User: A loop glutamate on the target, touched by both an arginine and a tryptophan of a nanobody, marks this site. The target is a Tumebacillus protein containing an RNA polymerase sigma factor 70 region 4 type 2 domain.

Target: MGMVKRDIDKGRRMADVFDYGSTAALKTALRSLHKLRLSAEQGCPTAQAILIDLKTALGEYKSDEVLGRVVVTDRQKEAIVLHLIDDRSLQETAQLLGVDPTAISHRVASGLKRMMHFLQTGRAA

Starting nanobody: DVQLQESGGGLVQAGGSLRLSCAASGSASRINIRGWWRQAPGKEREFVARIDRDGSTQLADSVKGRFTISIDSAENTLALQMNRLKPEDTAVYYCFAVRWVLYWGQGTQVTVSS

Modelled complex:
């Protein structure tokens, strides 16, 4: 698998191990986010860098809100958080948020597109 | 890094009222959505109420007109006022908060006797 191959460590390019070039890779990162939190707490620099990128794309830091540009909407964020990060089904997510499962699927898809754009360009869409 | 603690549950007769509270501690800033879920014995957890960052609210159809969700800005706590309680409202009630991850508490039992 090319995305997980490892150059034995010139080592300092640890952020290069994680490829933001596809929606599948982004989904995997989001579904692994709690594992990344644990690794970052243990001091792993790659996990720390990836976690910062994901938190920024999810709007955790205020600079994007001050500029009036957000990477994802609140509705997209809640759908991604429950469905991908907390690993709940579309139906359970919809039930927990009081909306239709089709709305959750659309919000996740559109939110991922916005996050991918940000992670690739550094700019909100 | 956000900790949620529910309180205010208990035993009440049908037709009575209870007020649930949820206190947030730790890094509670930047919470986008706060709300309540409930879970009755043998049933899946279900949505009860939510309040968004802009103050708009949504309640489940089964509790509209009887329950009110609010934030007490003086104490920075989420509240659920439950009026005209029915035996069907018997459940463990959980507050939840959505930030960049989901947080939820351990729950408080509400029991409505007929």
């Amino acid at each position: 698998m090319g995305m997980v191959k490892r150059d034995i460590d010139k080592g300092r390019r640890m952020a290069d191990v994680f490829d933001y070039g596809s929606t599948a890779a982004l989904k995997t990162a989001l579904r692994s986010l709690h594992k990344l939190r644990l690794s970052a707490e243990q001091g792993c620099p790659t996990a720390q860098a990836i976690l910062i990128d994901l938190k920024t794309a999810l709007g955790e830091y205020k600079s994007d809100e001050v500029l009036g540009r957000v990477v994802v909407t609140d509705r997209q964020k809640e759908a991604i958080v429950l469905h991908l990060i907390d690993d709940r089904s579309l139906q359970e997510t919809a039930q927990l948020l009081g909306v239709d499962p089709t709305a959750i699927s659309h919000r996740v898809a559109s939110g991922l597109k916005r996050m991918m754009h940000f992670l690739q360009t550094g700019r909100a869409a | 890094d956000v900790q949620l603690q529910e309180s205010g549950g208990g035993l009440v007769q049908a037709g009575g009222s209870l007020r649930l509270s949820c206190a947030a501690s730790g890094s509670a800033s930047r919470i986008n959505i706060r709300g309540w879920w409930r879970q009755a014995p043998g049933k899946e957890r279900e949505f009860v109420a939510r309040i968004d960052r802009d103050g708009s609210t949504q309640l489940a159809d089964s509790v509209k007109g009887r329950f009110t969700i609010s934030i007490d800005s003086a104490e920075n706590t989420l509240a659920l006022q439950m009026n005209r309680l029915k035996p069907e409202d018997t459940a463990v009630y959980y507050c939840f908060a959505v930030r960049w991850v989901l947080y939820w508490g351990q729950g408080t039992q509400v029991t409505v006797s007929s």

How should I read each mutant?

Expert: Against the incumbent, the best design so far, on which it is built. All structures and outcomes are computed, with nothing made or measured. Numbering is sequential along each chain, not by an antibody scheme.

User: What does Arg30Gly+Asn32Ala do in CDR1? Arg30 touches target Lys62 and pairs with Glu65, while Asn32 grazes target Lys77.

Expert: It outperforms the start in silico and becomes the incumbent. The Gly30 backbone hydrogen-bonds to target Lys77 and Ala32 rests on target Asp74, though binder Leu102 leaves target Leu82. Smaller residues may let the loop settle closer, but neither change can be credited alone.

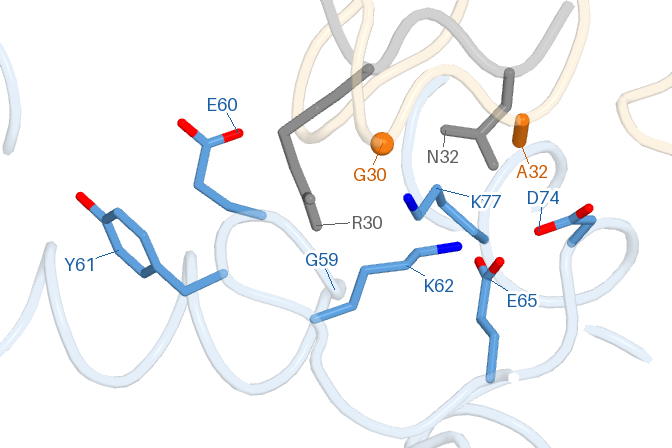
Arg30Gly+Asn32Ala near target Lys62, Glu65, Asp74 and Lys77, with old side chains gray, new ones orange and target residues blue. Each close-up shows one of several predicted models, with close polar atoms joined by dashes; the text goes by what most predictions agree on, which may be fewer bonds.

User: And Ile33His? This CDR1 isoleucine lies against target Glu78.

Expert: It underperforms heavily in silico. Histidine touches target Asp74 and hydrogen-bonds to Glu78, but binder Gln58 loses its bond to target Gly98. The ring may be hard to accommodate here.

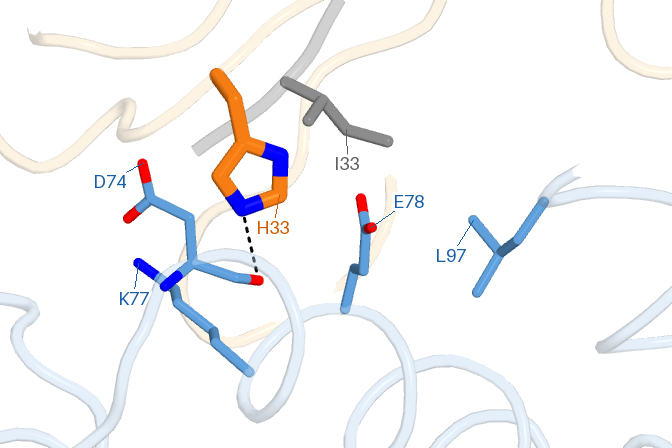
Ile33His near target Asp74, Lys77 and Glu78.

User: What about Ile33Ala, at that same contact with target Glu78?

Expert: This mutant outperforms the incumbent in silico and is kept. Alanine only brushes Glu78, while binder Val98 and Leu102 gain target Leu82 and Asp86, respectively. A small side chain probably helps CDR3 seat itself.

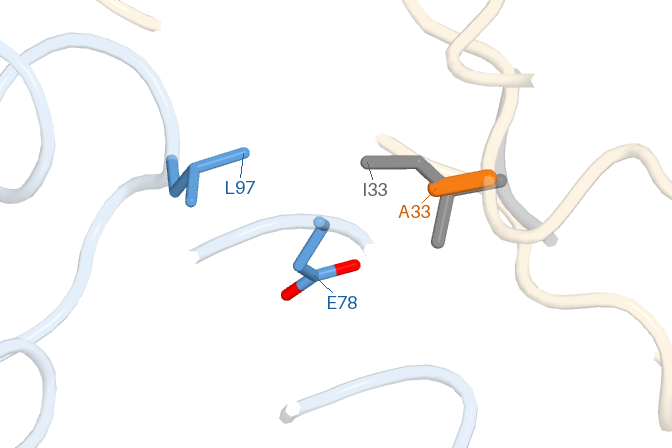
Ile33Ala near target Glu78 and Leu97.

User: How does Ser29Ala+Arg50Tyr fare? Ser29 in CDR1 touches target Lys62. Arg50 in CDR2 pairs with target Glu78, bonds to the Leu97 backbone and sits near Arg75.

Expert: It underperforms by a wide margin in silico. The model cannot place the nanobody reliably, so there are no contacts to explain the result.

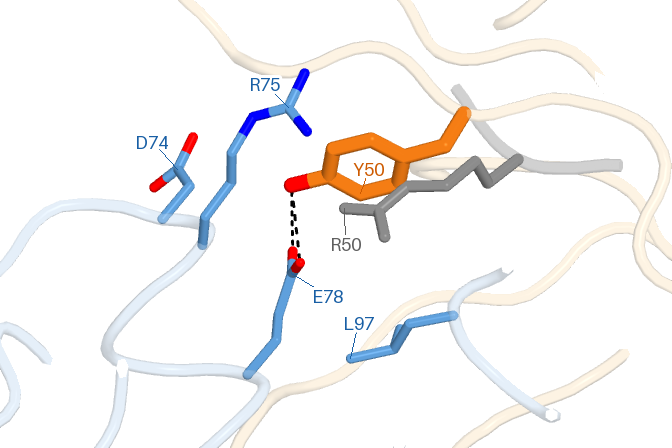
Arg50Tyr near target Arg75, Glu78 and Leu97.

User: And Arg53Ile+Arg99Lys? Arg53 in CDR2 forms salt bridges with target Glu65 and Asp74, and Arg99 in CDR3 forms one with target Glu60.

Expert: In silico, it greatly underperforms. Lys99 keeps its bridge, but Ile53 loses both, and binder Val98 leaves target Leu82. The missing charge at 53 is the likelier cause, though it is not isolated.

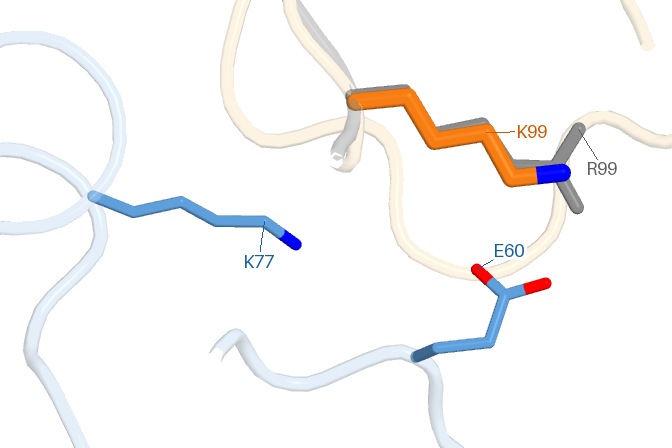
Arg99Lys near target Glu60 and Lys77.

User: What of Asp52Thr+Arg53Tyr? Asp52 in CDR2 pairs with target Arg75, beside the two bridges from binder Arg53.

Expert: The pair underperforms severely in silico. Thr52 merely skims target Arg75 and Glu78, and Tyr53 skims target Asp74. Removing three salt bridges plausibly loosens CDR2.

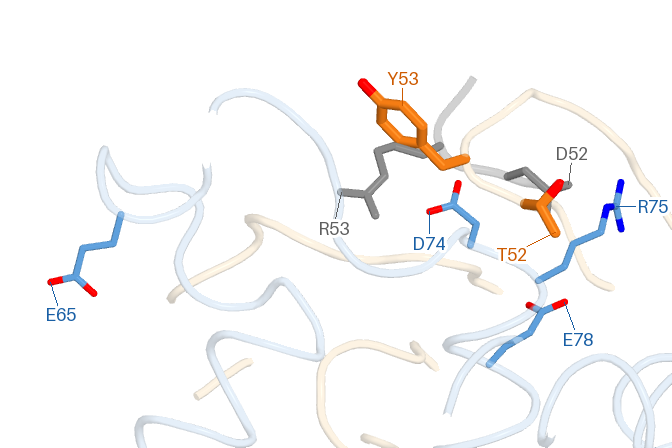
Asp52Thr+Arg53Tyr near target Glu65, Asp74, Arg75 and Glu78.

User: What happens with Arg50Trp, replacing the arginine that reaches target Glu78 and Leu97?

Expert: It underperforms in silico. The nanobody docks differently, with Trp50 against target Gln48 and Ile52. A bulky, neutral ring apparently does not suit the original charged patch.

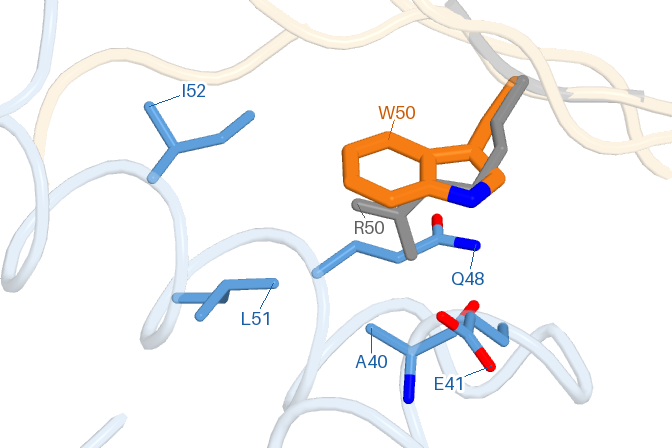
Arg50Trp near target Gln48, Leu51 and Ile52, with the old binder laid onto the new pose.

User: And Val98Ile in CDR3? The valine contacts target Glu78, Val81 and Leu82.

Expert: It roughly ties in silico, so valine stays. Isoleucine keeps the first two contacts and loses Leu82, while binder Trp100 gains target Leu58. These shifts may cancel.

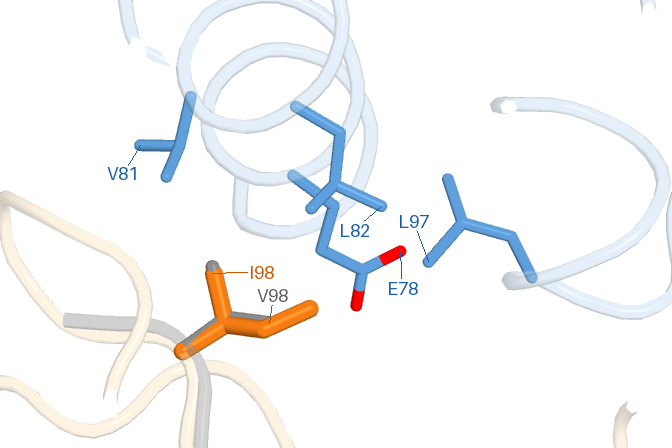
Val98Ile near target Glu78, Val81 and Leu82.

User: How about Gly30Glu+Val101Arg? Gly30 bonds to target Lys77, and Val101 in CDR3 rests on target His34.

Expert: This combination underperforms sharply in silico. Both contacts vanish, with Glu30 touching target Lys62 and Arg101 scarcely reaching target Val81. Binder Ala32 also leaves target Asp74. Either long, charged side chain could be unsettling its loop.

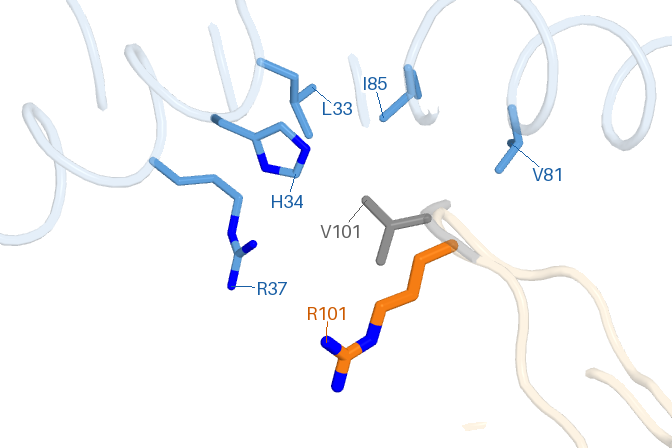
Val101Arg near target His34, Val81 and Ile85.

User: What does Ser29Asp do, where the serine touches target Lys62?

Expert: It comes out about level in silico and is not kept. Aspartate adds a salt bridge to Lys62, perhaps offset by the cost of shedding water or by nearby target glutamates.

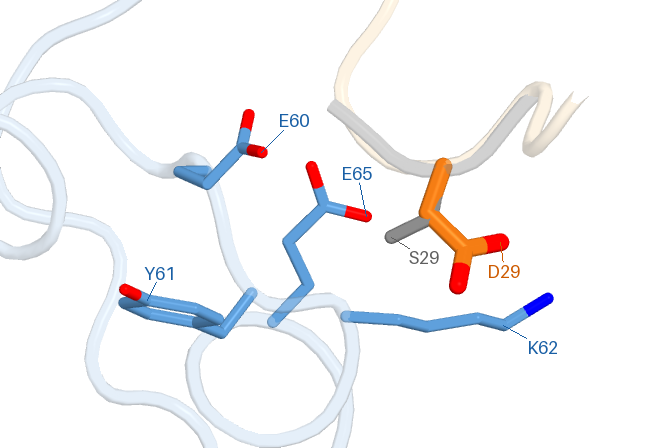
Ser29Asp near target Glu60, Lys62 and Glu65.

User: And Ser29Phe, at the same contact with target Lys62?

Expert: It outperforms in silico and becomes the incumbent. The ring lies across target Glu60, Tyr61, Lys62 and Glu65, and binder Trp100 gains target Leu58. Where this target loop meets a helix, broad packing seems worth more than a charge pair.

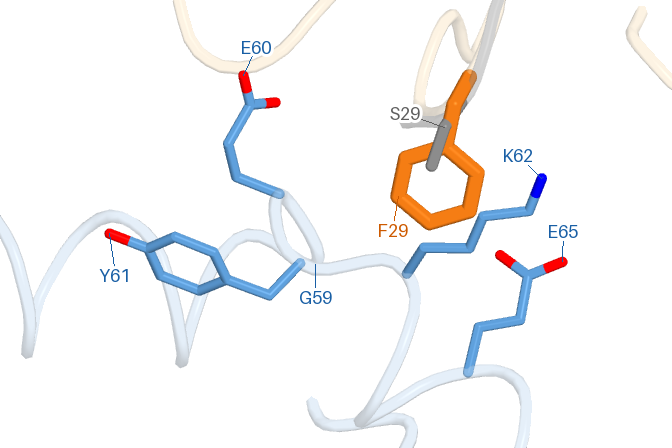
Ser29Phe near target Glu60, Tyr61, Lys62 and Glu65.

User: What about Arg50Asn+Asp52Gln? The old residues pair with target Glu78 and Arg75, respectively.

Expert: In silico it underperforms by a large margin. Gln52 hydrogen-bonds to both, while Asn50 only grazes target Leu96 and Leu97. Neutral amides appear to be poor substitutes for two complementary charges.

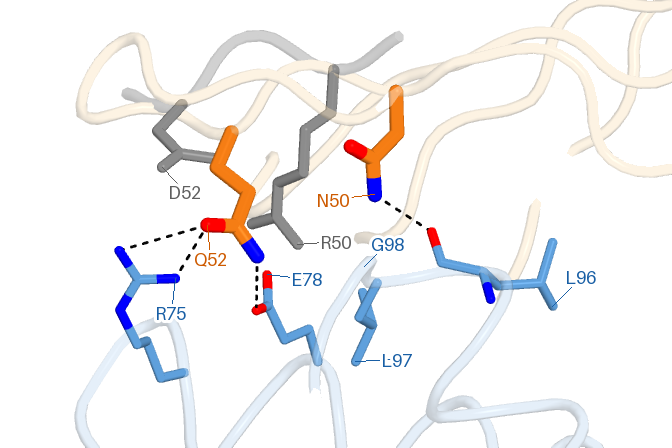
Arg50Asn+Asp52Gln near target Arg75, Glu78, Leu96 and Leu97.

User: And Trp100Glu? This CDR3 tryptophan sits among target Leu33, Arg37, Leu51, Lys55, Leu58 and Glu60.

Expert: It underperforms drastically in silico. That packing disappears, the new carboxylate lies near target Glu60, and binder Asp1 loses its bridge to target Arg37. Lost hydrophobic contact and charge repulsion probably both contribute.

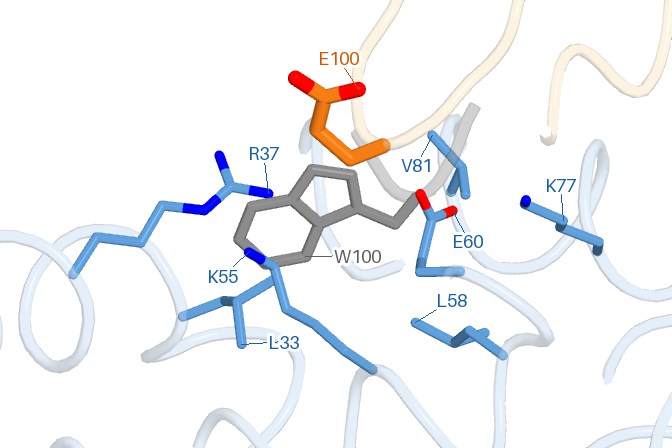
Trp100Glu near target Leu33, Arg37, Leu58 and Glu60.

User: How does Trp100Ile do in that same leucine-lined spot?

Expert: It underperforms in silico, though less than glutamate. Isoleucine retains target Leu33, Lys55, Leu58 and Glu60, adding a backbone hydrogen bond to Glu60, but misses Arg37 and Leu51. Size seems to matter alongside hydrophobicity.

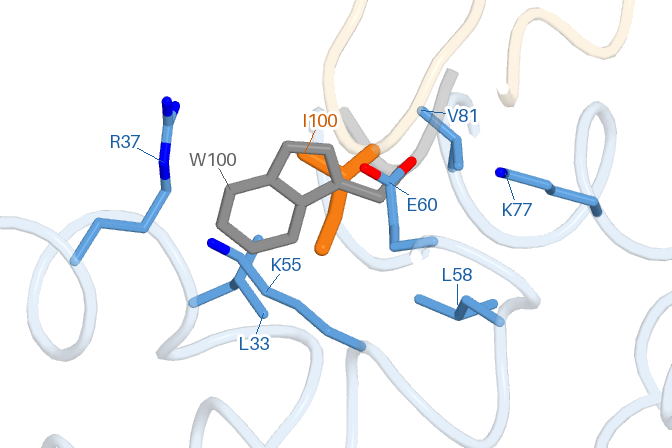
Trp100Ile near target Leu33, Lys55, Leu58 and Glu60.

User: What of Val101Thr, replacing the valine on target His34?

Expert: The mutant underperforms in silico. Threonine leaves His34 and hydrogen-bonds to target Asp86, while binder Arg45 and Phe47 slip off target Leu96. The hydroxyl may draw CDR3 into a less favorable position.

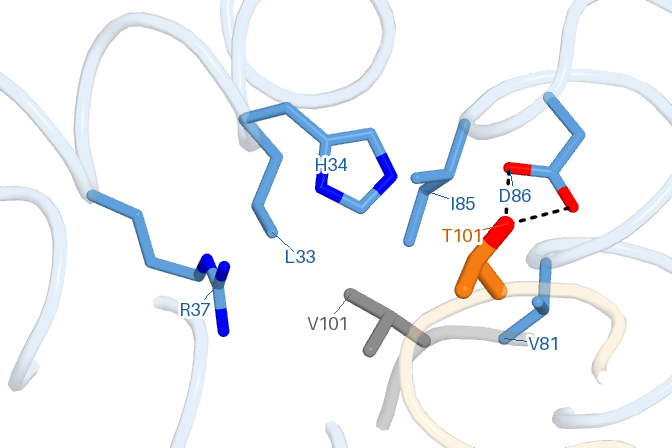
Val101Thr near target His34, Ile85 and Asp86.

User: And Gln58His in CDR2? The glutamine bonds to the backbone of target Gly98.

Expert: It about matches the incumbent in silico, and glutamine stays. Histidine gives up that bond and just brushes target Arg75, suggesting the bond contributes little.

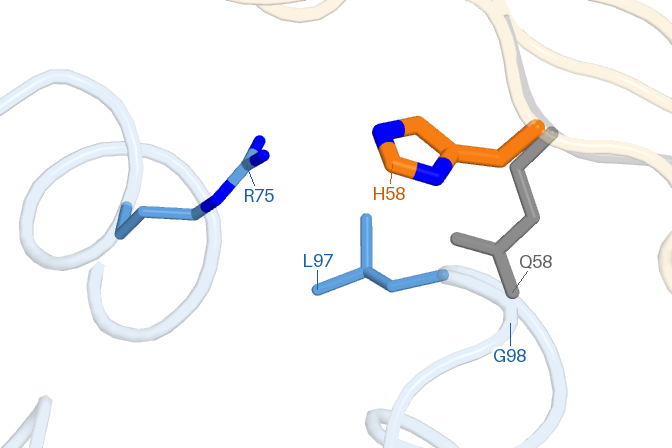
Gln58His near target Arg75, Leu97 and Gly98.

User: What does Arg53Ser do, where the arginine bridges target Glu65 and Asp74?

Expert: In silico, it underperforms. Serine hydrogen-bonds to Asp74 alone, and binder Arg50 loses its bond to target Leu97. Spanning both acids probably takes a long, positive side chain.

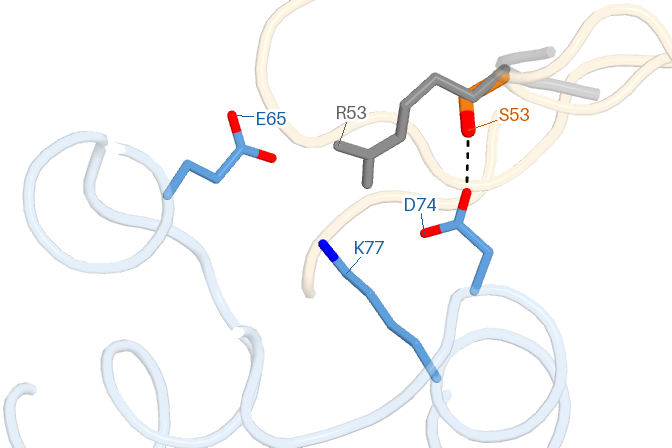
Arg53Ser near target Glu65, Asp74 and Lys77.

User: Which design is best overall?

Expert: The incumbent, Ser29Phe+Arg30Gly+Asn32Ala+Ile33Ala, which far outperforms the start in silico and has a confidently predicted interface.

Final nanobody: DVQLQESGGGLVQAGGSLRLSCAASGSAFGIAARGWWRQAPGKEREFVARIDRDGSTQLADSVKGRFTISIDSAENTLALQMNRLKPEDTAVYYCFAVRWVLYWGQGTQVTVSS

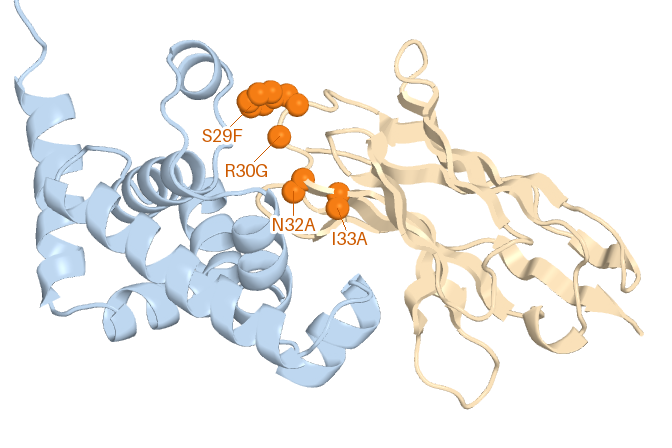
The final complex, with the target pale blue, the binder pale orange and side chains that differ from the start as orange spheres.

User: What does this target want from a binder?

Expert: The predictions favor aromatic packing in two places: binder Trp100 among target Leu33, Leu51 and Leu58, and binder Phe29 over target Glu60 to Lys62. Elsewhere in CDR1 they favor small residues, namely Ala33 and the Gly30 and Ala32 pair, which is judged only as a unit.

In CDR2 they favor complementary charges, with binder Arg50, Asp52 and Arg53 facing target Glu78, Arg75, and Glu65 with Asp74, respectively. The case for Asp52 rests on double changes alone. In CDR3, valine or isoleucine suits position 98, and valine is preferred to threonine at 101. Binder Arg99 pairs with target Glu60, and framework Trp37, Arg45 and Phe47 cover target Gln95 to Gly98, though no mutant isolates their worth.

The predictions disfavor neutralizing the CDR2 charges, adding bulk at 33, shrinking or charging 100, and making 101 polar. A new hydrogen bond or salt bridge does not by itself mean stronger predicted binding.